The binder covers a surface made mostly of loops, with a short helical stretch that presents two neighboring phenylalanines. The loops mix charged side chains, small hydrophobic patches and exposed backbone. This surface belongs to a bacterial pentapeptide repeat-containing protein, and the binder is a 119-residue nanobody.

Target sequence: MGLRKPKSIKHNGTSLADILEAHERFFSGKDGGVRADLTGADLSYADLSGANLSGTILRNANLEGTDLRKAKLPGADLSGANLRKADLRNTDMTEAMLPGADLTEAQASGVEFFRCDLSNVNFQRAHLRNVNLRLANVSGAKFSGADMGVAILRETDLTGADLSGVELSTALLPRGFTLPQAAKKSA

Starting nanobody: QVQLQESGGGLVQPGGSLRLSCAASGFTLSRSFMSWVRQAPGEGREWVSSILGLVGFTYYADSVKGRFTIARDNVKNTLYLLMDSLKSDDTAVYYCARMPRSSPTYDSWGQGTQVTVSS

Here is the predicted structure of the unmutated complex.
Amino acid sequence: MGLRKPKSIKHNGTSLADILEAHERFFSGKDGGVRADLTGADLSYADLSGANLSGTILRNANLEGTDLRKAKLPGADLSGANLRKADLRNTDMTEAMLPGADLTEAQASGVEFFRCDLSNVNFQRAHLRNVNLRLANVSGAKFSGADMGVAILRETDLTGADLSGVELSTALLPRGFTLPQAAKKSA
Amino acid sequence: QVQLQESGGGLVQPGGSLRLSCAASGFTLSRSFMSWVRQAPGEGREWVSSILGLVGFTYYADSVKGRFTIARDNVKNTLYLLMDSLKSDDTAVYYCARMPRSSPTYDSWGQGTQVTVSS
């Protein structure tokens, strides 16, 4: 698979490799440190596996098809980002903000979504096995067609989420949660 | 309106300790990327430490790692910098600063508090 390398990707005239190095220097207090601002960046099909993206600004970034396996994005701002078909397996997104992001068909098994803002996220047909959604805000999120096997949804308020057609029998559901009648009918 | 007010600076001998405080109002500390930044006379501002998120991910400049601890009290909405093993090179005005999660620049600064390490 021919993924784009950070050194070959430019954002506002600067290579992604340099932006990420400056980001790392910011968190270590070294000269030239700048917290990464990748707002609107085209990172589609990039190889960012294992990348430290903690606190990165990725608002409206294009991350379609990007390899983010094992990446660290705690506290990142991914508002409105395009993550369609991204590979997010085992990504740490603790407390990240993703309102309005598009994760259609993303490979997100094992993602830590603990305390994320996932309001209005499109999760349609996403692979969400064994994700941790505890205390995440999923208001307005769309899960239609998603694989949510063994998803951890305890302490998750599912009010306002679209769970149409989602099989939840193996998920760890909030206490007292009742499957919507429409979800059973559309299966 | 966002406001940040530092306190706790003072004169201390090398090897001594201080605790700086930053009282915040107009926003919730745990929802912002909060930093301590210092400035010695005639120098540029130097990032010292930051804390992010409700979980409290902490980061330190190499020059202070192992000696300084960033902390916060979410009930009092107050940020702290616990400074141990102080050196003369730590002499500076220390500022508390807020960086919104959506911007790579600080949008709010306190007045600063002077720390002087002198034998």

Residues are numbered sequentially along each chain, not by an antibody scheme. Every structure and binding outcome here comes from computation rather than experiment.

At the start, binder F33, W47 and Y59 gather around the target's helical F26 and F27. CDR2 lies against target P74, G75, T94, E95 and R115, while the CDR3 backbone hydrogen-bonds to target R35. Each candidate mutates the reference, meaning the best nanobody so far, and is compared with it.

## Candidate 1: F33->L

Following F33->L, the complex shows impaired predicted binding. In the reference, this CDR1 phenylalanine rests against target F26 and F27. Leucine is smaller and not aromatic, so it may fit less well in this setting, but the candidate cannot be placed reliably enough to tell. The starting design remains the reference.

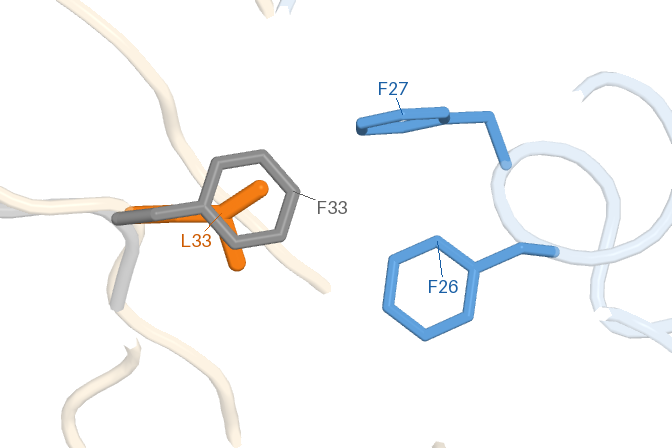
Binder F33->L beside target F26 and F27, with the old side chain gray, the new one orange and target residues blue. Only one of the repeated predictions is pictured each time, with dashes for its possible hydrogen bonds; a bond that most other predictions lack is treated as absent in the text.

## Candidate 2: M99->Q

The sequence containing M99->Q is predicted to bind more tightly. Methionine in CDR3 lies against target F26 and R35, whereas glutamine only grazes them. A polar amide may suit the neighboring arginine better, though these contacts do not explain the gain. Q99 is carried forward.

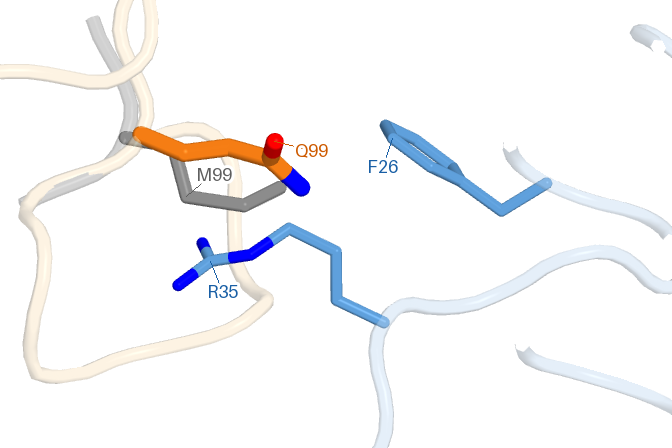
Binder M99->Q beside target F26 and R35.

## Candidate 3: G53->S + L54->D

The pair G53->S + L54->D outperforms the reference in predicted binding. In CDR2, glycine scarcely reaches target E95, while serine sits against it and forms a hydrogen bond. Aspartate replaces leucine's packing against target R115 with a salt bridge, although it loses a backbone hydrogen bond to E95 and brings a like charge near it.

The surroundings adjust too: binder R72 gains a salt bridge to target E95, binder L52 settles on target S54 and G55, and binder V55 leaves E95. Better polar pairing plausibly drives the gain, but this comparison cannot divide the credit. Both mutations are kept.

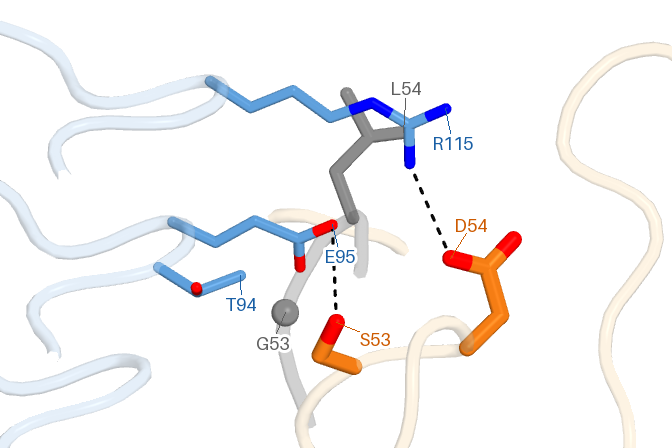
Binder G53->S + L54->D near target T94, E95 and R115, with the old binder laid onto the new pose.

## Candidate 4: S53->G + V55->A

If the binder takes on S53->G + V55->A, its engagement is expected to be greatly impaired. Glycine gives up serine's hydrogen bond to target E95, and alanine loses valine's contact with target F114. The binder backbone at 54 and 55 now bonds to E95, but the salt bridge from binder R72 disappears, as does binder L52's packing. Backbone bonds seem a poor substitute here, though either mutation could be responsible. Neither is kept.

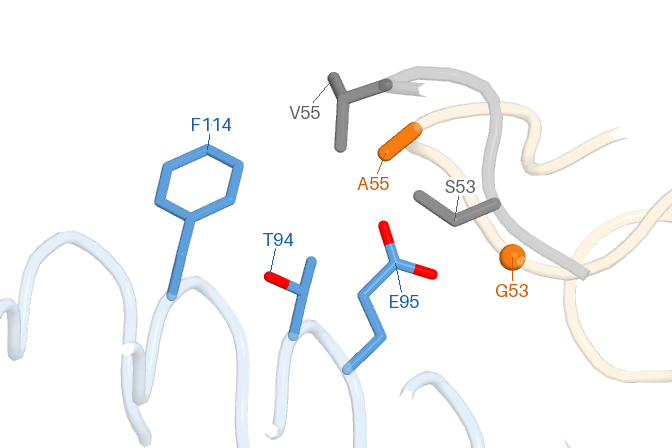
Binder S53->G + V55->A near target T94, E95 and F114.

## Candidate 5: R31->P + Y106->E

R31->P + Y106->E leaves the binder's predicted hold looser. Binder R31 only brushes target M97, R115 and D117, and binder Y106 brushes target F26. Neither replacement keeps a stable contact. Elsewhere, binder W47 loses target F27 and binder P104 loses target V34, which suggests an indirect effect on loop shape or seating. The reference stands.

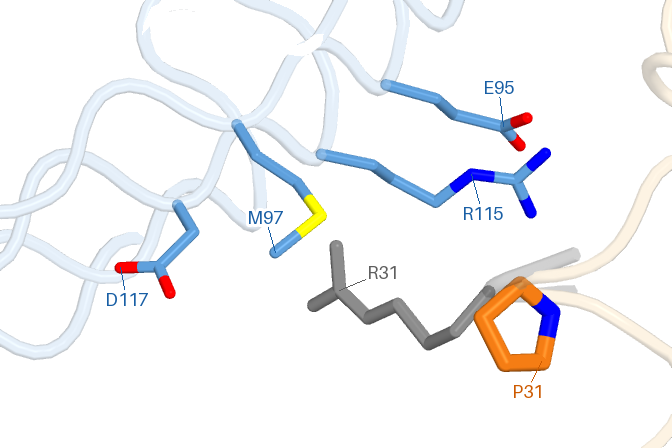
Binder R31->P near target E95, M97, R115 and D117.

## Candidate 6: Y59->W

Y59->W makes essentially no difference to predicted binding. Tryptophan keeps tyrosine's contact with target F27 and also reaches target S54, while binder L52 loses target G55. The gain and loss may cancel. The reference retains Y59.

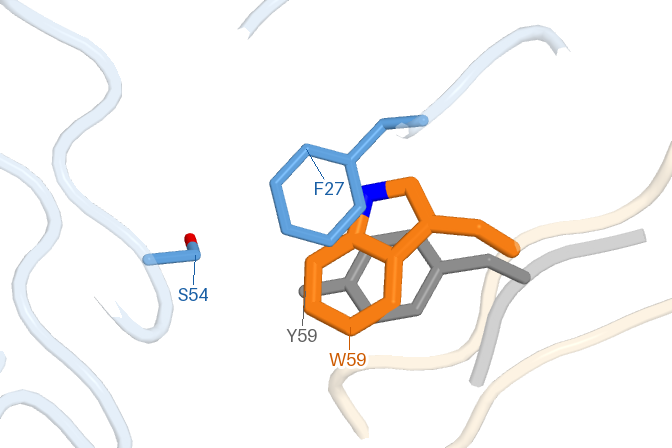
Binder Y59->W beside target F27 and S54.

## Candidate 7: L52->Y + R101->F

Following L52->Y + R101->F, modelled binding is severely impaired. In the reference, binder L52 fits against target S54 and G55. Binder R101 hydrogen-bonds to the backbone of target G75 and E95 and leans on G75 and M97. Phenylalanine cannot donate those bonds, and tyrosine may crowd leucine's site, but without a dependable pose both explanations are tentative. The pair is dropped.

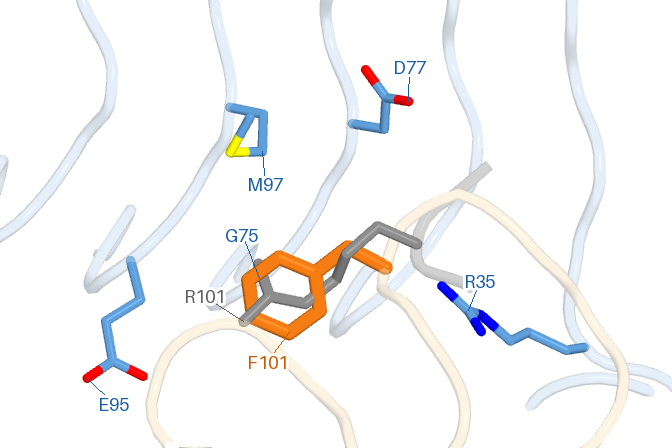
Binder R101->F among target R35, G75, D77, E95 and M97.

## Candidate 8: L52->S + Y59->S

The sequence containing L52->S + Y59->S is predicted to bind far more loosely. Small polar side chains replace the leucine against target S54 and G55 and the ring against target F27. Lost packing is a reasonable inference, although the new placement is uncertain and the two effects cannot be separated. The reference is unchanged.

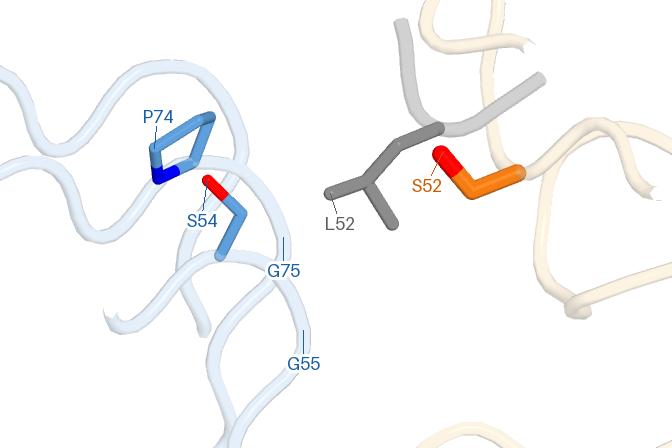
Binder L52->S near target S54, G55, P74 and G75.

## Candidate 9: R101->V

R101->V underperforms the reference in computed binding. Valine keeps the backbone hydrogen bond to target R35, but loses arginine's bonds to the backbone of target G75 and E95, along with its packing against G75 and M97. Binder R31 picks up contacts with target E95, M97 and R115, perhaps compensating in part. The site appears to favor a long hydrogen-bond donor, and R101 stays.

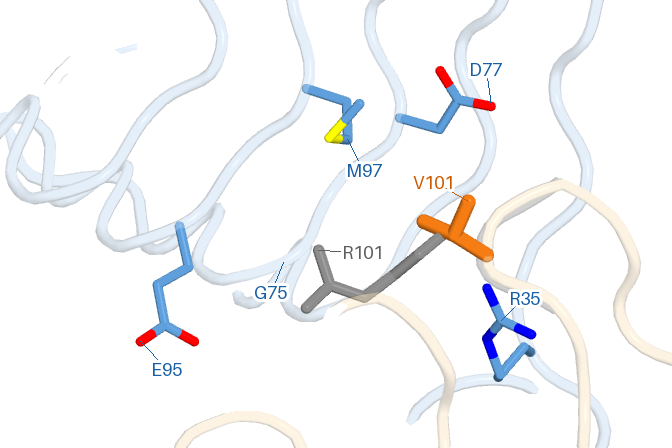
Binder R101->V among target R35, G75, D77, E95 and M97.

## Candidate 10: R101->W

If the binder takes on R101->W, its predicted engagement falls sharply. Tryptophan retains the backbone bond to target R35 and touches target G75, but loses target M97 and both of arginine's bonds to the target backbone. Bulk apparently cannot replace a flexible side chain ending in several donors. R101 again stays.

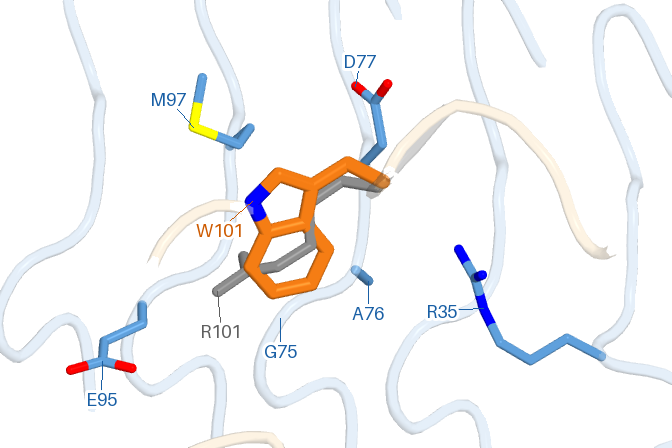
Binder R101->W among target R35, G75, A76, D77, E95 and M97.

## Candidate 11: P104->D

P104->D leaves the modelled hold much looser. This CDR3 proline nestles against target V34, R35, D37 and I57, whereas the aspartate candidate has no trustworthy placement. The mutation removes a compact nonpolar ring and may relax the loop that bonds to R35. Repulsion from target D37 could add to the cost. P104 is retained.

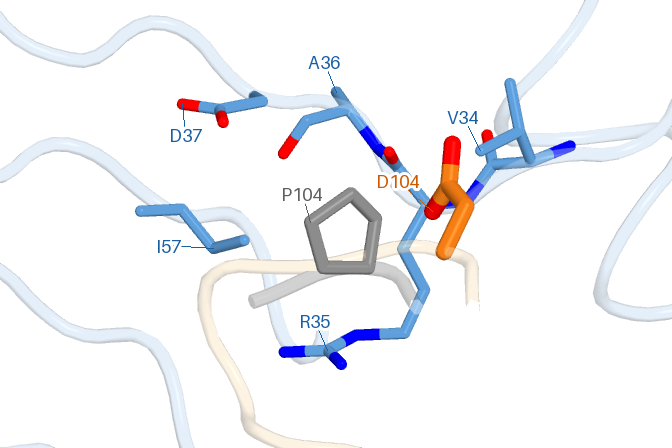
Binder P104->D near target V34, R35, D37 and I57, with the candidate laid onto the earlier design's pose.

## Candidate 12: F57->T + S102->V

F57->T + S102->V is expected to impair binding greatly. Binder F57 spans target P74, D92 and T94, and binder S102 lies against target R59. Threonine offers less packing surface than a ring, while branched, nonpolar valine may suit the arginine poorly. No reliable pose emerges to distinguish these possibilities, and neither mutation is kept.

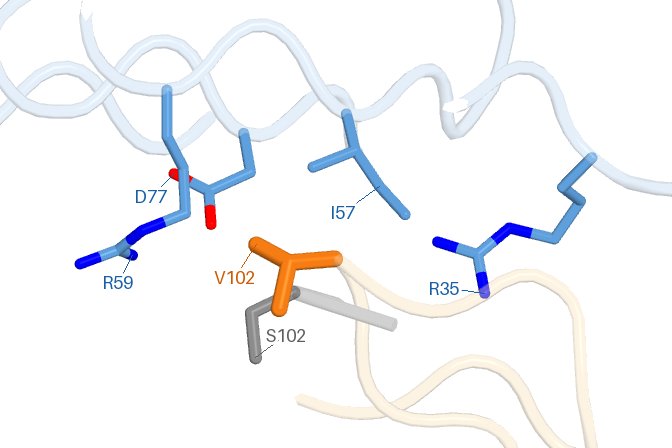
Binder S102->V near target R35, I57, R59 and D77, with the candidate laid onto the earlier design's pose.

## Candidate 13: F33->L

Following F33->L on the present reference, the complex shows improved predicted binding. Leucine touches the same target residues as phenylalanine, namely F26, F27 and R35, so the contacts alone do not explain the gain.

The same mutation is unfavorable in candidate 1, where the binder lacks S53, D54 and Q99. Those changes may alter the seating enough to favor a smaller hydrophobic side chain. A mutation's value can therefore depend on the sequence around it. L33 joins the reference.

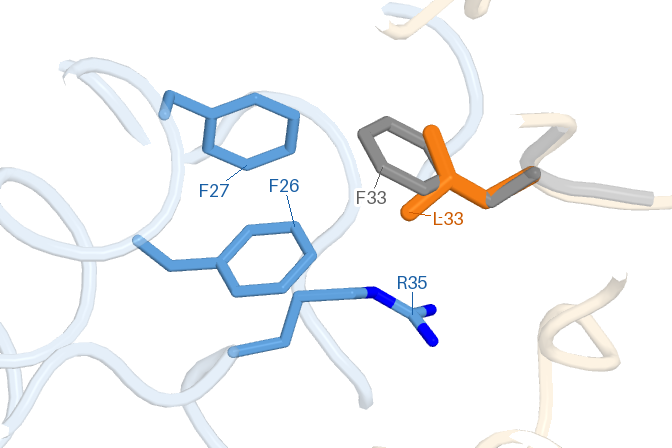
Binder F33->L beside target F26, F27 and R35.

## Candidate 14: P104->M

The sequence containing P104->M is predicted to bind far more loosely. Proline contacts target V34, R35 and I57 in the reference, while methionine's contacts cannot be assigned with confidence. Since both a charged and a hydrophobic replacement fare badly, proline's shape and backbone restraint probably matter more than polarity alone. P104 stays.

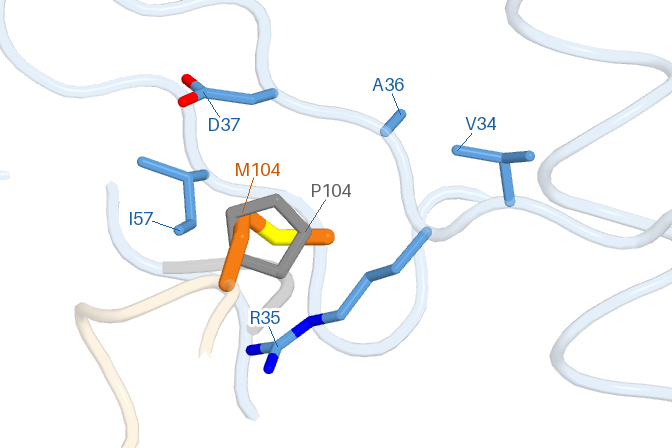
Binder P104->M near target V34, R35, A36, D37 and I57.

## Candidate 15: D54->I

D54->I falls far below the reference in predicted binding. Isoleucine removes the like charge near target E95, rests against that residue and bonds to it through the backbone, but forfeits the salt bridge to target R115. Binder V55 returns to E95, and binder L52 shifts from target F27, S54 and G55 to G75. This single mutation shows that D54 matters in this background, probably through both charge pairing and the positioning of CDR2. D54 is retained.

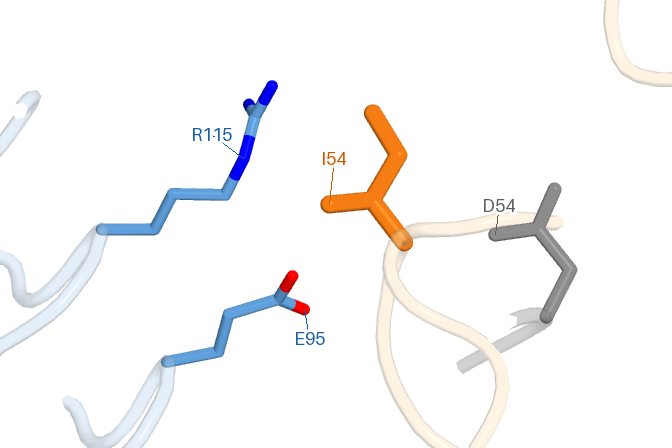
Binder D54->I beside target E95 and R115, with the old binder laid onto the new pose.

## The resulting design

The best design is candidate 13, which carries F33->L + G53->S + L54->D + M99->Q. Its predicted binding is far better than that of the starting nanobody, and its interface is modelled with confidence.

Final nanobody: QVQLQESGGGLVQPGGSLRLSCAASGFTLSRSLMSWVRQAPGEGREWVSSILSDVGFTYYADSVKGRFTIARDNVKNTLYLLMDSLKSDDTAVYYCARQPRSSPTYDSWGQGTQVTVSS

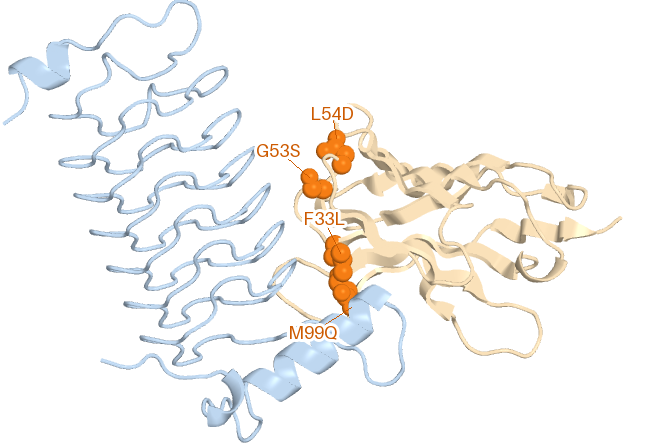
The whole final complex, with the target pale blue, the binder pale orange and side chains that differ from the start as orange spheres.

## What this target wants

Around target F26 and F27, the predictions favor hydrophobic cover from binder positions 33, 47, 52 and 59. Tyrosine and tryptophan serve about equally at 59, while leucine is preferred at 33 only in the later background.

Around target E95 and R115, they favor complementary polar groups: a hydroxyl at binder 53, a carboxylate at 54 and the framework arginine at 72. Binder V55 and F57 add packing alongside, although they, like L52, are mutated only in pairs, so their individual importance is uncertain.

In CDR3, they favor glutamine at 99, which hydrogen-bonds to target R35 in the final model, arginine at 101 to reach the target backbone, and proline at 104. The loop's own backbone supplies further bonds to R35.

The predictions argue against replacing binder R101 with a hydrophobic side chain, exchanging P104 for a more flexible residue, putting a nonpolar residue at 54, or shrinking L52 and Y59 together.